# Reshaping a minibinder's interface with a bacterial CENP-V/GFA domain-containing protein

The starting design was a three-helix minibinder of 64 residues, modelled against a bacterial CENP-V/GFA domain-containing protein.

Target sequence, possibly one domain of the protein: MTLPNFPIEGGCRCGRISFRLSEAPWSETACHCHGCQKMTGSAFSTTLVMPLSGFELIAGDTVIGGLHGEHVHHHHCDWCKSWVFTRPASDLGFVNVRATLLDDASWFAPWMETQTAEKLPWATTGARVSFDRFPAMEEYEGLIARYRSERAQ

Starting design: MKEEAERLIKFLEKFEGHPEIRRAIEILKELKDKEDDPESRAKLQDLRDFVGLAGHYIVFHLRR

Predicted starting complex, target first:
């Protein structure tokens, strides 16, 4: 499916948090790690990697949940506990948004999947590229470029 | 703990010129020799999450 016309919106299960995405994502990913399984209660997480300039909270405030780590902050709705987005603790210019919290997520499809060494045996995503752990750091630029090229059709 | 910390260091070490990456490597080196306890395990999981973000951080910095 082609990318939607931006901006698009999403929110938590109870509606107290809502957000807007105003730019095309850098990546559409699924992560199979055990941490993502526990955080979602599902087989994998779904992520839109967004430039920070393309992400806006438009209602509500989030709380830190999940692991409460020093380097990575997972943001949740305080009332319904939906995991909404994740950011590095320092301002590094991007935000990982949960794709399935979009009001219309029907266009989302994981293009890349990571941590398949920990995947549930039955879980499949249809991703174009798979990594048992992570891509090498130097691969990310090429992966982002290929994703964006293929998304443009 | 030790094997996972060493793998994460290998993912990051080429980019230790970036301050956030260097800091993460320093902590991982400390963790790889620690006994497996709940606090150290949580720090390792947090840094593993950070490694999952780090590739996008590098690309974002290079493109900005």

All structures and binding outcomes here were predicted by computer, and none was measured.

The binder's third helix formed most of the interface. Its Asp46, Arg48 and Asp49 made polar contacts, while Leu53, His56 and Phe60 lay along a largely hydrophobic surface that included target Val72, Phe94 and Trp26. Alongside, binder Phe11, Leu12 and Phe15 covered target Phe134 and Met137. Each candidate carried several swaps and was compared with the parent, the best design up to that point.

## Candidate 1

The predicted effect of F50Q/F60N on binding was detrimental. Gln50 kept contact with target His71 but lost Val72. Phe60 had rested against target Trp26, Leu92 and Gly93, whereas Asn60 only grazed Trp26 and Ile144. Trading two aromatic rings for polar amides probably buried less hydrophobic surface, and the parent was kept.

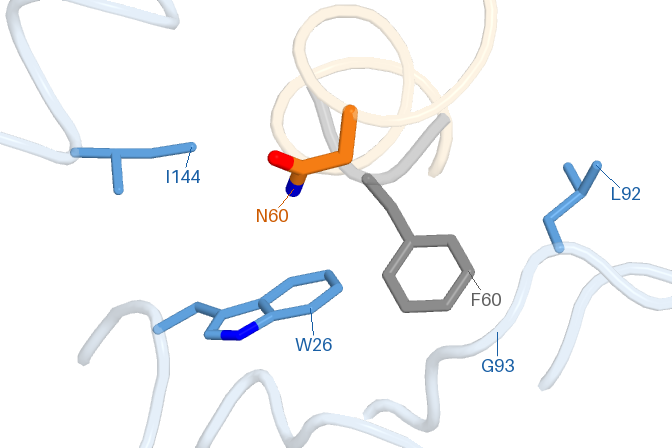
F60N near target Trp26, Leu92 and Gly93, with the old side chain in gray, the new one in orange and target residues in blue. The close-ups each come from a single predicted structure, whose polar contacts are dashed; only those that persist from model to model count as bonds in the text.

## Candidate 2

F11N/L12R/D49E was predicted to be strongly unfavorable for binding. In the parent, Phe11 and Leu12 covered target Phe134 and Met137, and Asp49 hydrogen-bonded to target His74. The candidate could not be placed reliably, so its contacts were unknown. Polar side chains may have suited the hydrophobic patch poorly, or the longer glutamate may have disturbed the hydrogen bond.

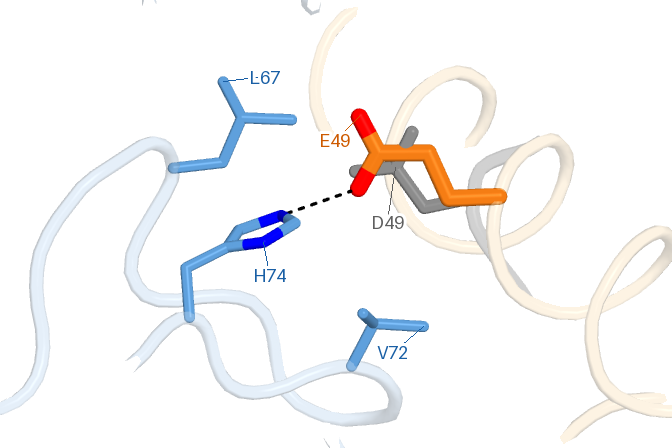
D49E beside target Leu67, Val72 and His74.

## Candidate 3

With L12F/F15L/F60N in place, predicted binding stayed level, and the parent remained. Phe12 lost its hold on target Met137, which Leu15 still touched, and Asn60 retained only target Trp26. New contacts from binder Phe11 to target Tyr140 and binder Phe50 to target Leu92 may have compensated. Since F60N was tolerated here, F50Q became the likelier cause of the first candidate's decline.

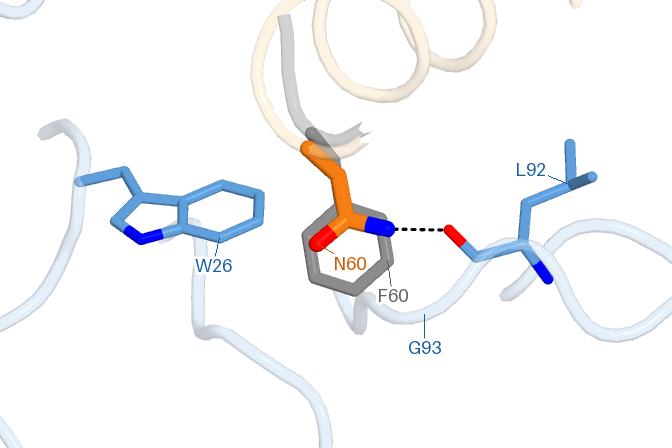
F60N beside target Trp26, Leu92 and Gly93.

## Candidate 4

The effect of D49L/L53M/H56I on modelled binding was detrimental. Leu49 still touched target Val72, but its hydrocarbon side chain could not hydrogen-bond to His74. Ile56 gained target Trp26 while giving up target Val49 and Ile144. These losses plausibly outweighed the extra reach of Met53 to target Arg87.

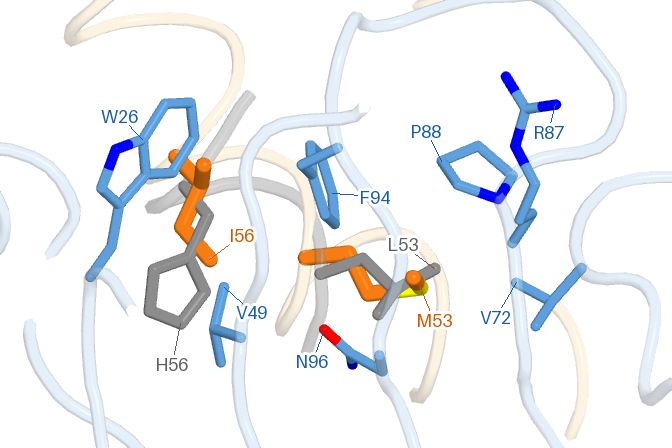
L53M and H56I among target Trp26, Val49, Val72, Arg87 and Phe94.

## Candidate 5

D46F/L53Q was highly unfavorable for predicted binding, and no dependable arrangement of the complex emerged. Asp46 had hydrogen-bonded to the backbone of target Glu70, His71 and Val72, which a phenyl ring cannot do. Leu53 had nestled among target Val72, Pro88 and Phe94, a poor setting for a polar glutamine. Either mismatch could have been responsible.

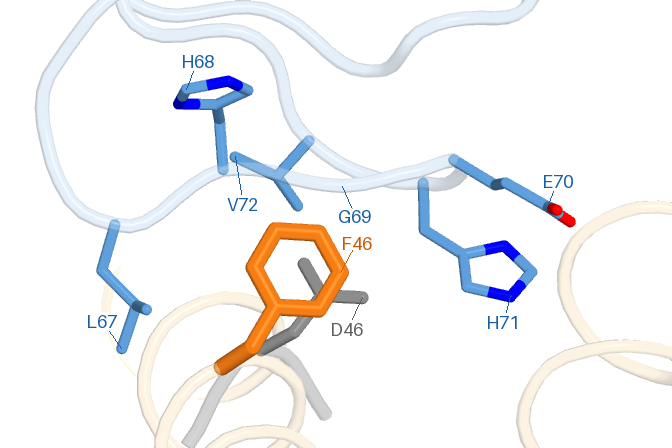
D46F beside the target segment from Leu67 to Val72.

## Candidate 6

With L53M/F60Y in place, computed binding held steady, so neither swap was adopted. Met53 preserved the leucine's contacts and added target Thr86 and Arg87. Tyr60 stayed on target Trp26 and exchanged Leu92 and Gly93 for Ile144. A flexible hydrophobic residue seemed acceptable at binder position 53, pointing to the other two swaps in candidate 4.

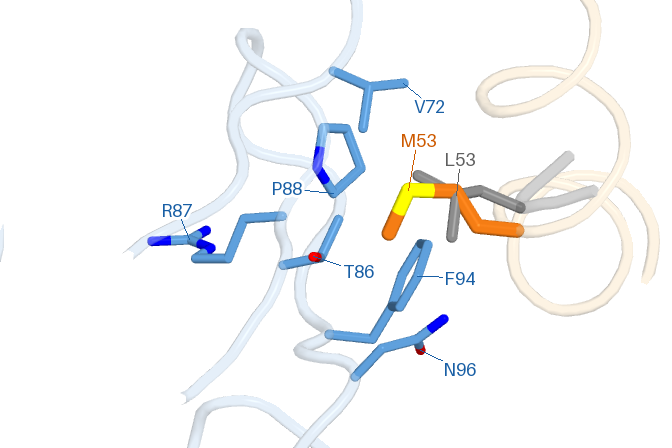
L53M among target Val72, Thr86, Arg87, Pro88 and Phe94.

## Candidate 7

The predicted effect of E6L/H56Y on binding was favorable, and this candidate became the parent. Binder position 6 made no lasting target contact before or after. Tyr56 kept the histidine's contacts with target Val49, Phe94, Tyr140 and Ile144 and also reached Ser27. The larger ring probably filled this site better, although the two swaps were never tested separately.

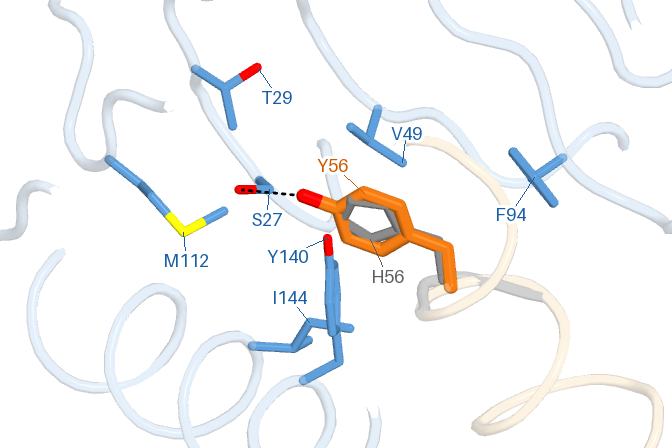
H56Y among target Ser27, Val49, Phe94, Tyr140 and Ile144.

## Candidate 8

D49N/H61L was neutral for predicted binding and was not carried forward. Asn49 kept both the contact with target Val72 and the hydrogen bond to His74, suggesting that a negative charge was not needed here. His61 had only brushed target Leu92, so little was lost when Leu61 made no persistent contact.

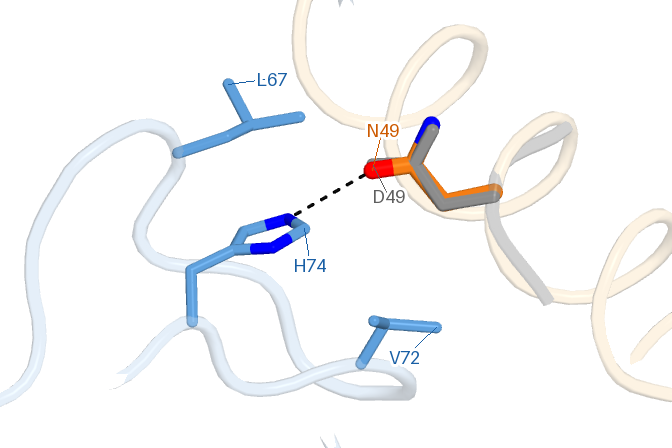
D49N beside target Leu67, Val72 and His74.

## Candidate 9

With D46S/Y57V/H61M in place, modelled binding stayed level, leaving the parent unchanged. Ser46 lost the aspartate's hydrogen bonds and merely skimmed the target loop. Val57 kept target Leu92 and added Phe94, while Met61 found no regular partner. Binder Arg23 and Ala24 now met target His71, perhaps offsetting the loss. The Asp46 network thus appeared dispensable in this combination.

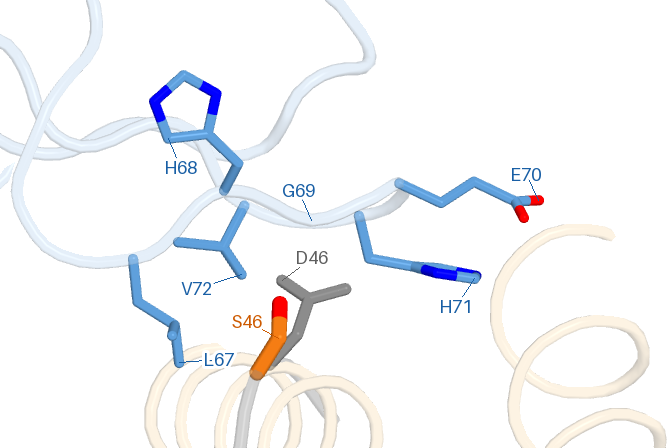
D46S beside the target segment from Leu67 to Val72.

## Candidate 10

The effect of F60L/H61E on computed binding was neutral. Phe60 leaned on target Trp26 in this parent, and Leu60 did too while also reaching Leu92, Gly93 and Phe94. Glu61 did not engage the target. Leucine seemed an adequate hydrophobic substitute, but the wider contact brought no predicted gain, and the parent stayed.

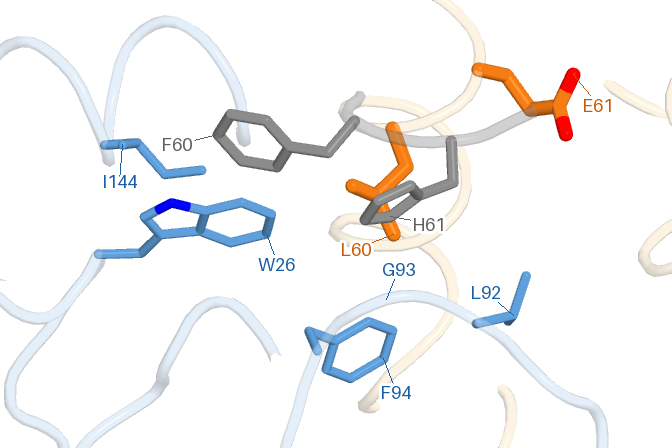
F60L and H61E near target Trp26, Leu92, Gly93 and Phe94.

## Candidate 11

R7E/F60L was predicted to be neutral for binding and was set aside. Binder Arg7 had sat close to the like-charged target Arg133, and Glu7 turned that pairing into a salt bridge. Leu60 touched target Trp26 and Gly93. Binder Arg48 now lay near target Arg133, possibly cancelling the benefit, and salt bridges also often yield little where water competes.

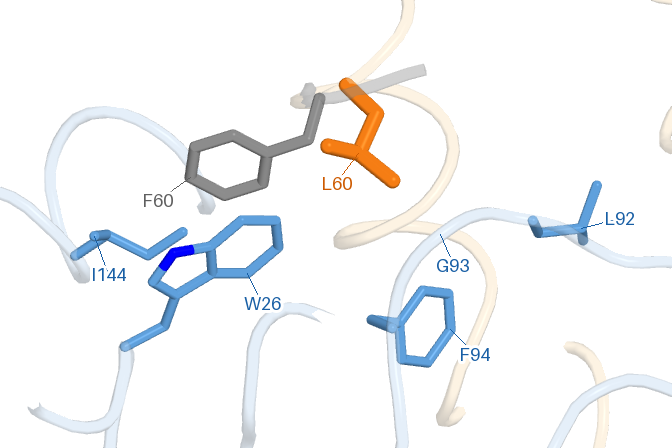
F60L near target Trp26, Leu92 and Gly93.

## Candidate 12

With R23N/D46T/Y56W in place, predicted binding fell. Asn23 replaced a salt bridge to target Glu70 with a hydrogen bond to His71. Thr46 touched target Leu67 and His68 without the aspartate's hydrogen bonds, and binder Asp49 lost its bond to target His74. Trp56 kept the tyrosine's neighbors and added target Met112. The combined polar losses offered a likely explanation, though the bulkier ring could also have contributed.

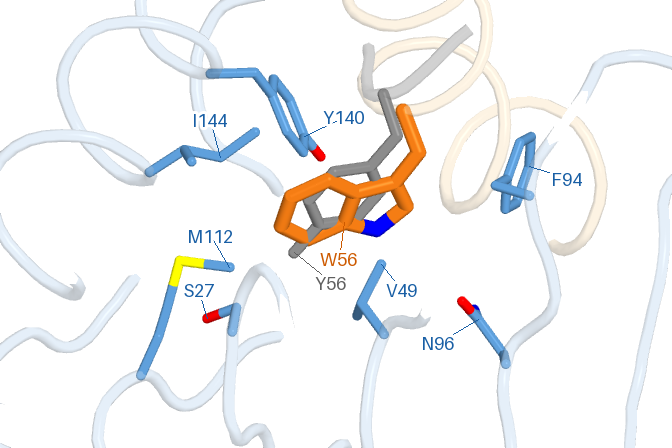
Y56W among target Ser27, Val49, Phe94, Met112 and Tyr140.

## Candidate 13

The effect of A42I/V51A/L62R on predicted binding was favorable, and all three swaps passed into the new parent. Ile42 settled against target Leu67, which alanine had scarcely reached. The smaller Ala51 still touched target Phe134. Arg62 formed a salt bridge with target Glu141, where leucine had made no stable contact. The gain plausibly came from securing both ends of the third helix, but no swap could be credited alone.

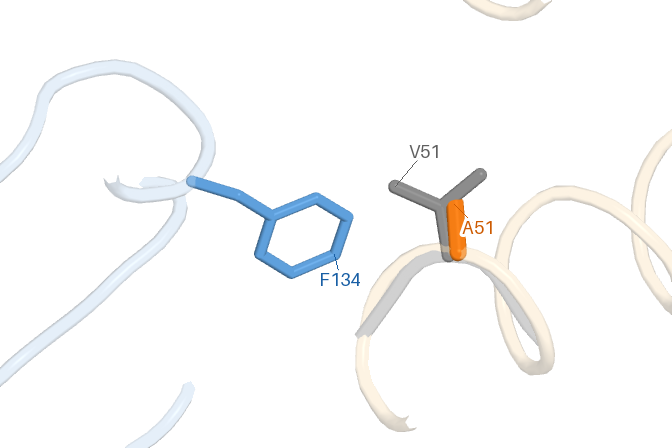
V51A beside target Phe134.

## Candidate 14

F11Y/I42A/R63S was neutral for modelled binding, and the parent was retained. Tyr11 kept the ring's contacts with target Phe134, Ala136 and Met137 and added a hydrogen bond to the Pro135 backbone. Ala42 largely withdrew from target Leu67, and Ser63 lost the arginine's contact with target Trp26. The new bond may have balanced these losses, or each change may have mattered little.

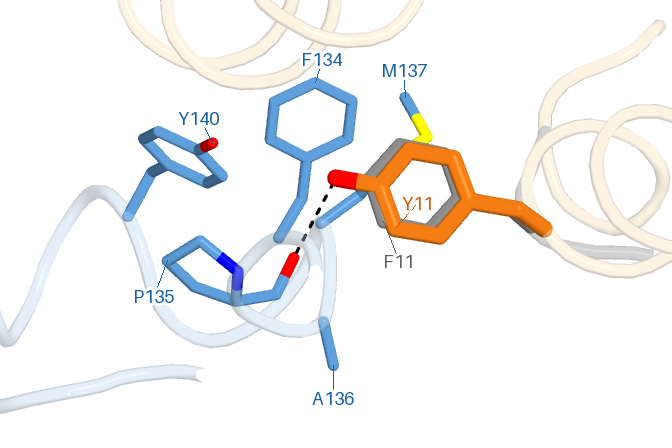
F11Y beside target Phe134, Pro135, Ala136 and Met137.

## Candidate 15

With R23K/R48Q in place, computed binding stayed level, and neither swap was kept. Lys23 lost the salt bridge to target Glu70. Gln48 gave up a hydrogen bond to target Gln115 and a salt bridge to Glu118. Binder Glu20 came to rest against target Ser90, but the contacts did not readily explain why the losses cost so little.

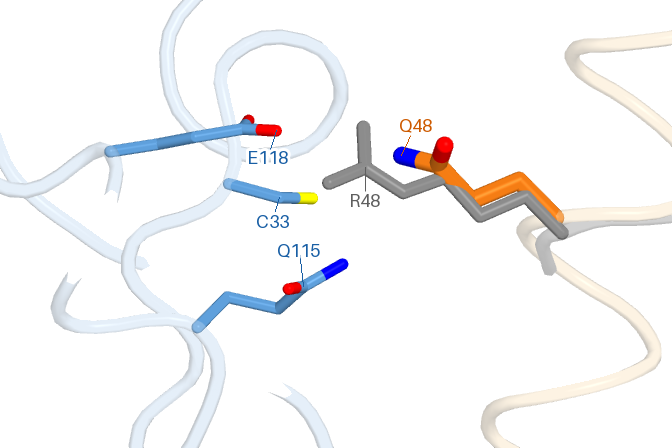
R48Q near target Cys33, Gln115 and Glu118.

## Candidate 16

The predicted effect of R48Y/G55F/F60L on binding was severely detrimental. Tyr48 exchanged target Gln115 and Glu118 for a hydrogen bond to Arg133, and Leu60 held only target Trp26. Phe55 pressed against target Met137 and Tyr140, which glycine had hardly touched, while binder Leu12, Ala51 and Ala54 lost their contacts with target Met137 or Phe134. Since F60L and the removal of Arg48 had been tolerated before, a reasonable inference was that Phe55 wedged the surfaces apart.

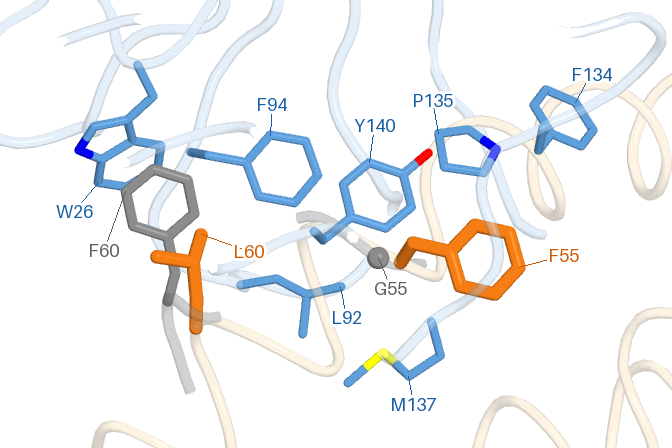
F60L and G55F near target Trp26, Phe94, Met137 and Tyr140.

## Candidate 17

L47R/R48K/L53P was strongly unfavorable for predicted binding and gave no trustworthy placement. In the parent, Leu47 touched target His71, Arg48 paired with target Glu118, and Leu53 sat among target Val72, Pro88 and Phe94. Proline lacks the backbone hydrogen needed for helical hydrogen bonding and may have distorted the main binding helix. The new charge at binder position 47 could have added to the damage.

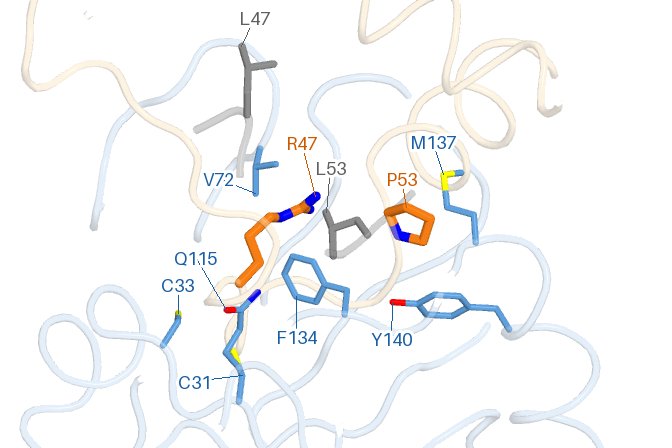
L53P and L47R laid onto the parent's pose, with target Val72, Gln115, Phe134 and Tyr140.

## Candidate 18

With F11K/Y56R/R62L in place, modelled binding dropped. Lys11 still touched target Phe134 and Met137 and hydrogen-bonded to the Pro135 backbone. Arg56 retained target Val49 and Phe94 but lost Tyr140, Ile144 and the hydrogen bond that Tyr56 made to target Ser27 in this parent. Leu62 forfeited the salt bridge to target Glu141. That loss and the placing of charges on hydrophobic surfaces were both plausible causes.

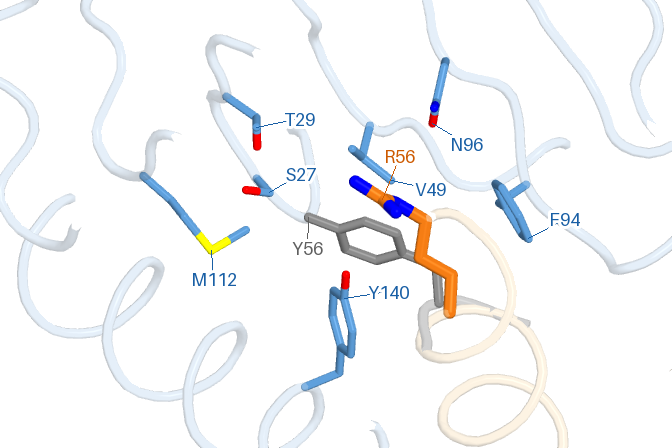
Y56R among target Ser27, Val49, Phe94 and Tyr140.

## Candidate 19

The effect of A54F/Y56H/V59F on computed binding was detrimental. Phe54 kept target Met137 and added Leu92, but His56 lost target Ser27 and Ile144 while gaining Trp26. Phe59 lost the valine's contacts with target Trp26 and Tyr140. The result fit a preference for tyrosine at binder position 56, although the two new phenyl rings may also have disturbed the fit.

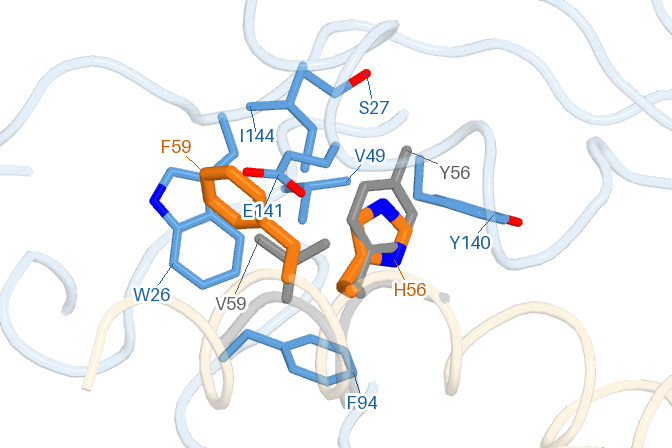
Y56H and V59F among target Trp26, Ser27, Phe94, Tyr140 and Ile144.

## The best design and what the target wants

Candidate 13 was the best design overall. It carried E6L/A42I/V51A/H56Y/L62R and was predicted to bind better than the start, with a confidently modelled interface.

Final design: MKEEALRLIKFLEKFEGHPEIRRAIEILKELKDKEDDPESRIKLQDLRDFAGLAGYYIVFHRRR

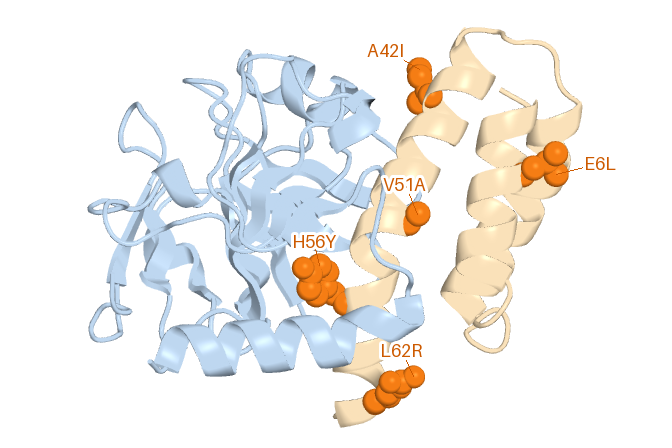
The final complex, with the target in pale blue, the binder in pale orange and side chains that differ from the start as orange spheres.

The predictions favored an unbroken third helix with a hydrophobic center. That meant leucine or methionine at binder position 53, facing target Val72, Pro88 and Phe94, and tyrosine at 56, reaching target Ser27, Phe94 and Tyr140. They also supported keeping binder Phe50, an aromatic residue at 11 over target Phe134, and compact residues at binder positions 54, 55 and 59. Because swaps always came in groups, these preferences remained inferences.

Around that center, the favored binder had aspartate or asparagine at 49 to hydrogen-bond with target His74, and aspartate at 46, with serine tolerated once. Binder Ile42 against target Leu67 and binder Arg62 against target Glu141 were favored as a set with Ala51. Binder position 60 accepted several side chains, and making or breaking salt bridges at 7, 23 and 48 could leave predicted binding level.

The predictions argued against combinations that put proline or glutamine at binder position 53, a bulky ring at 46 or 55, isoleucine or arginine at 56, or polar residues at both 11 and 12.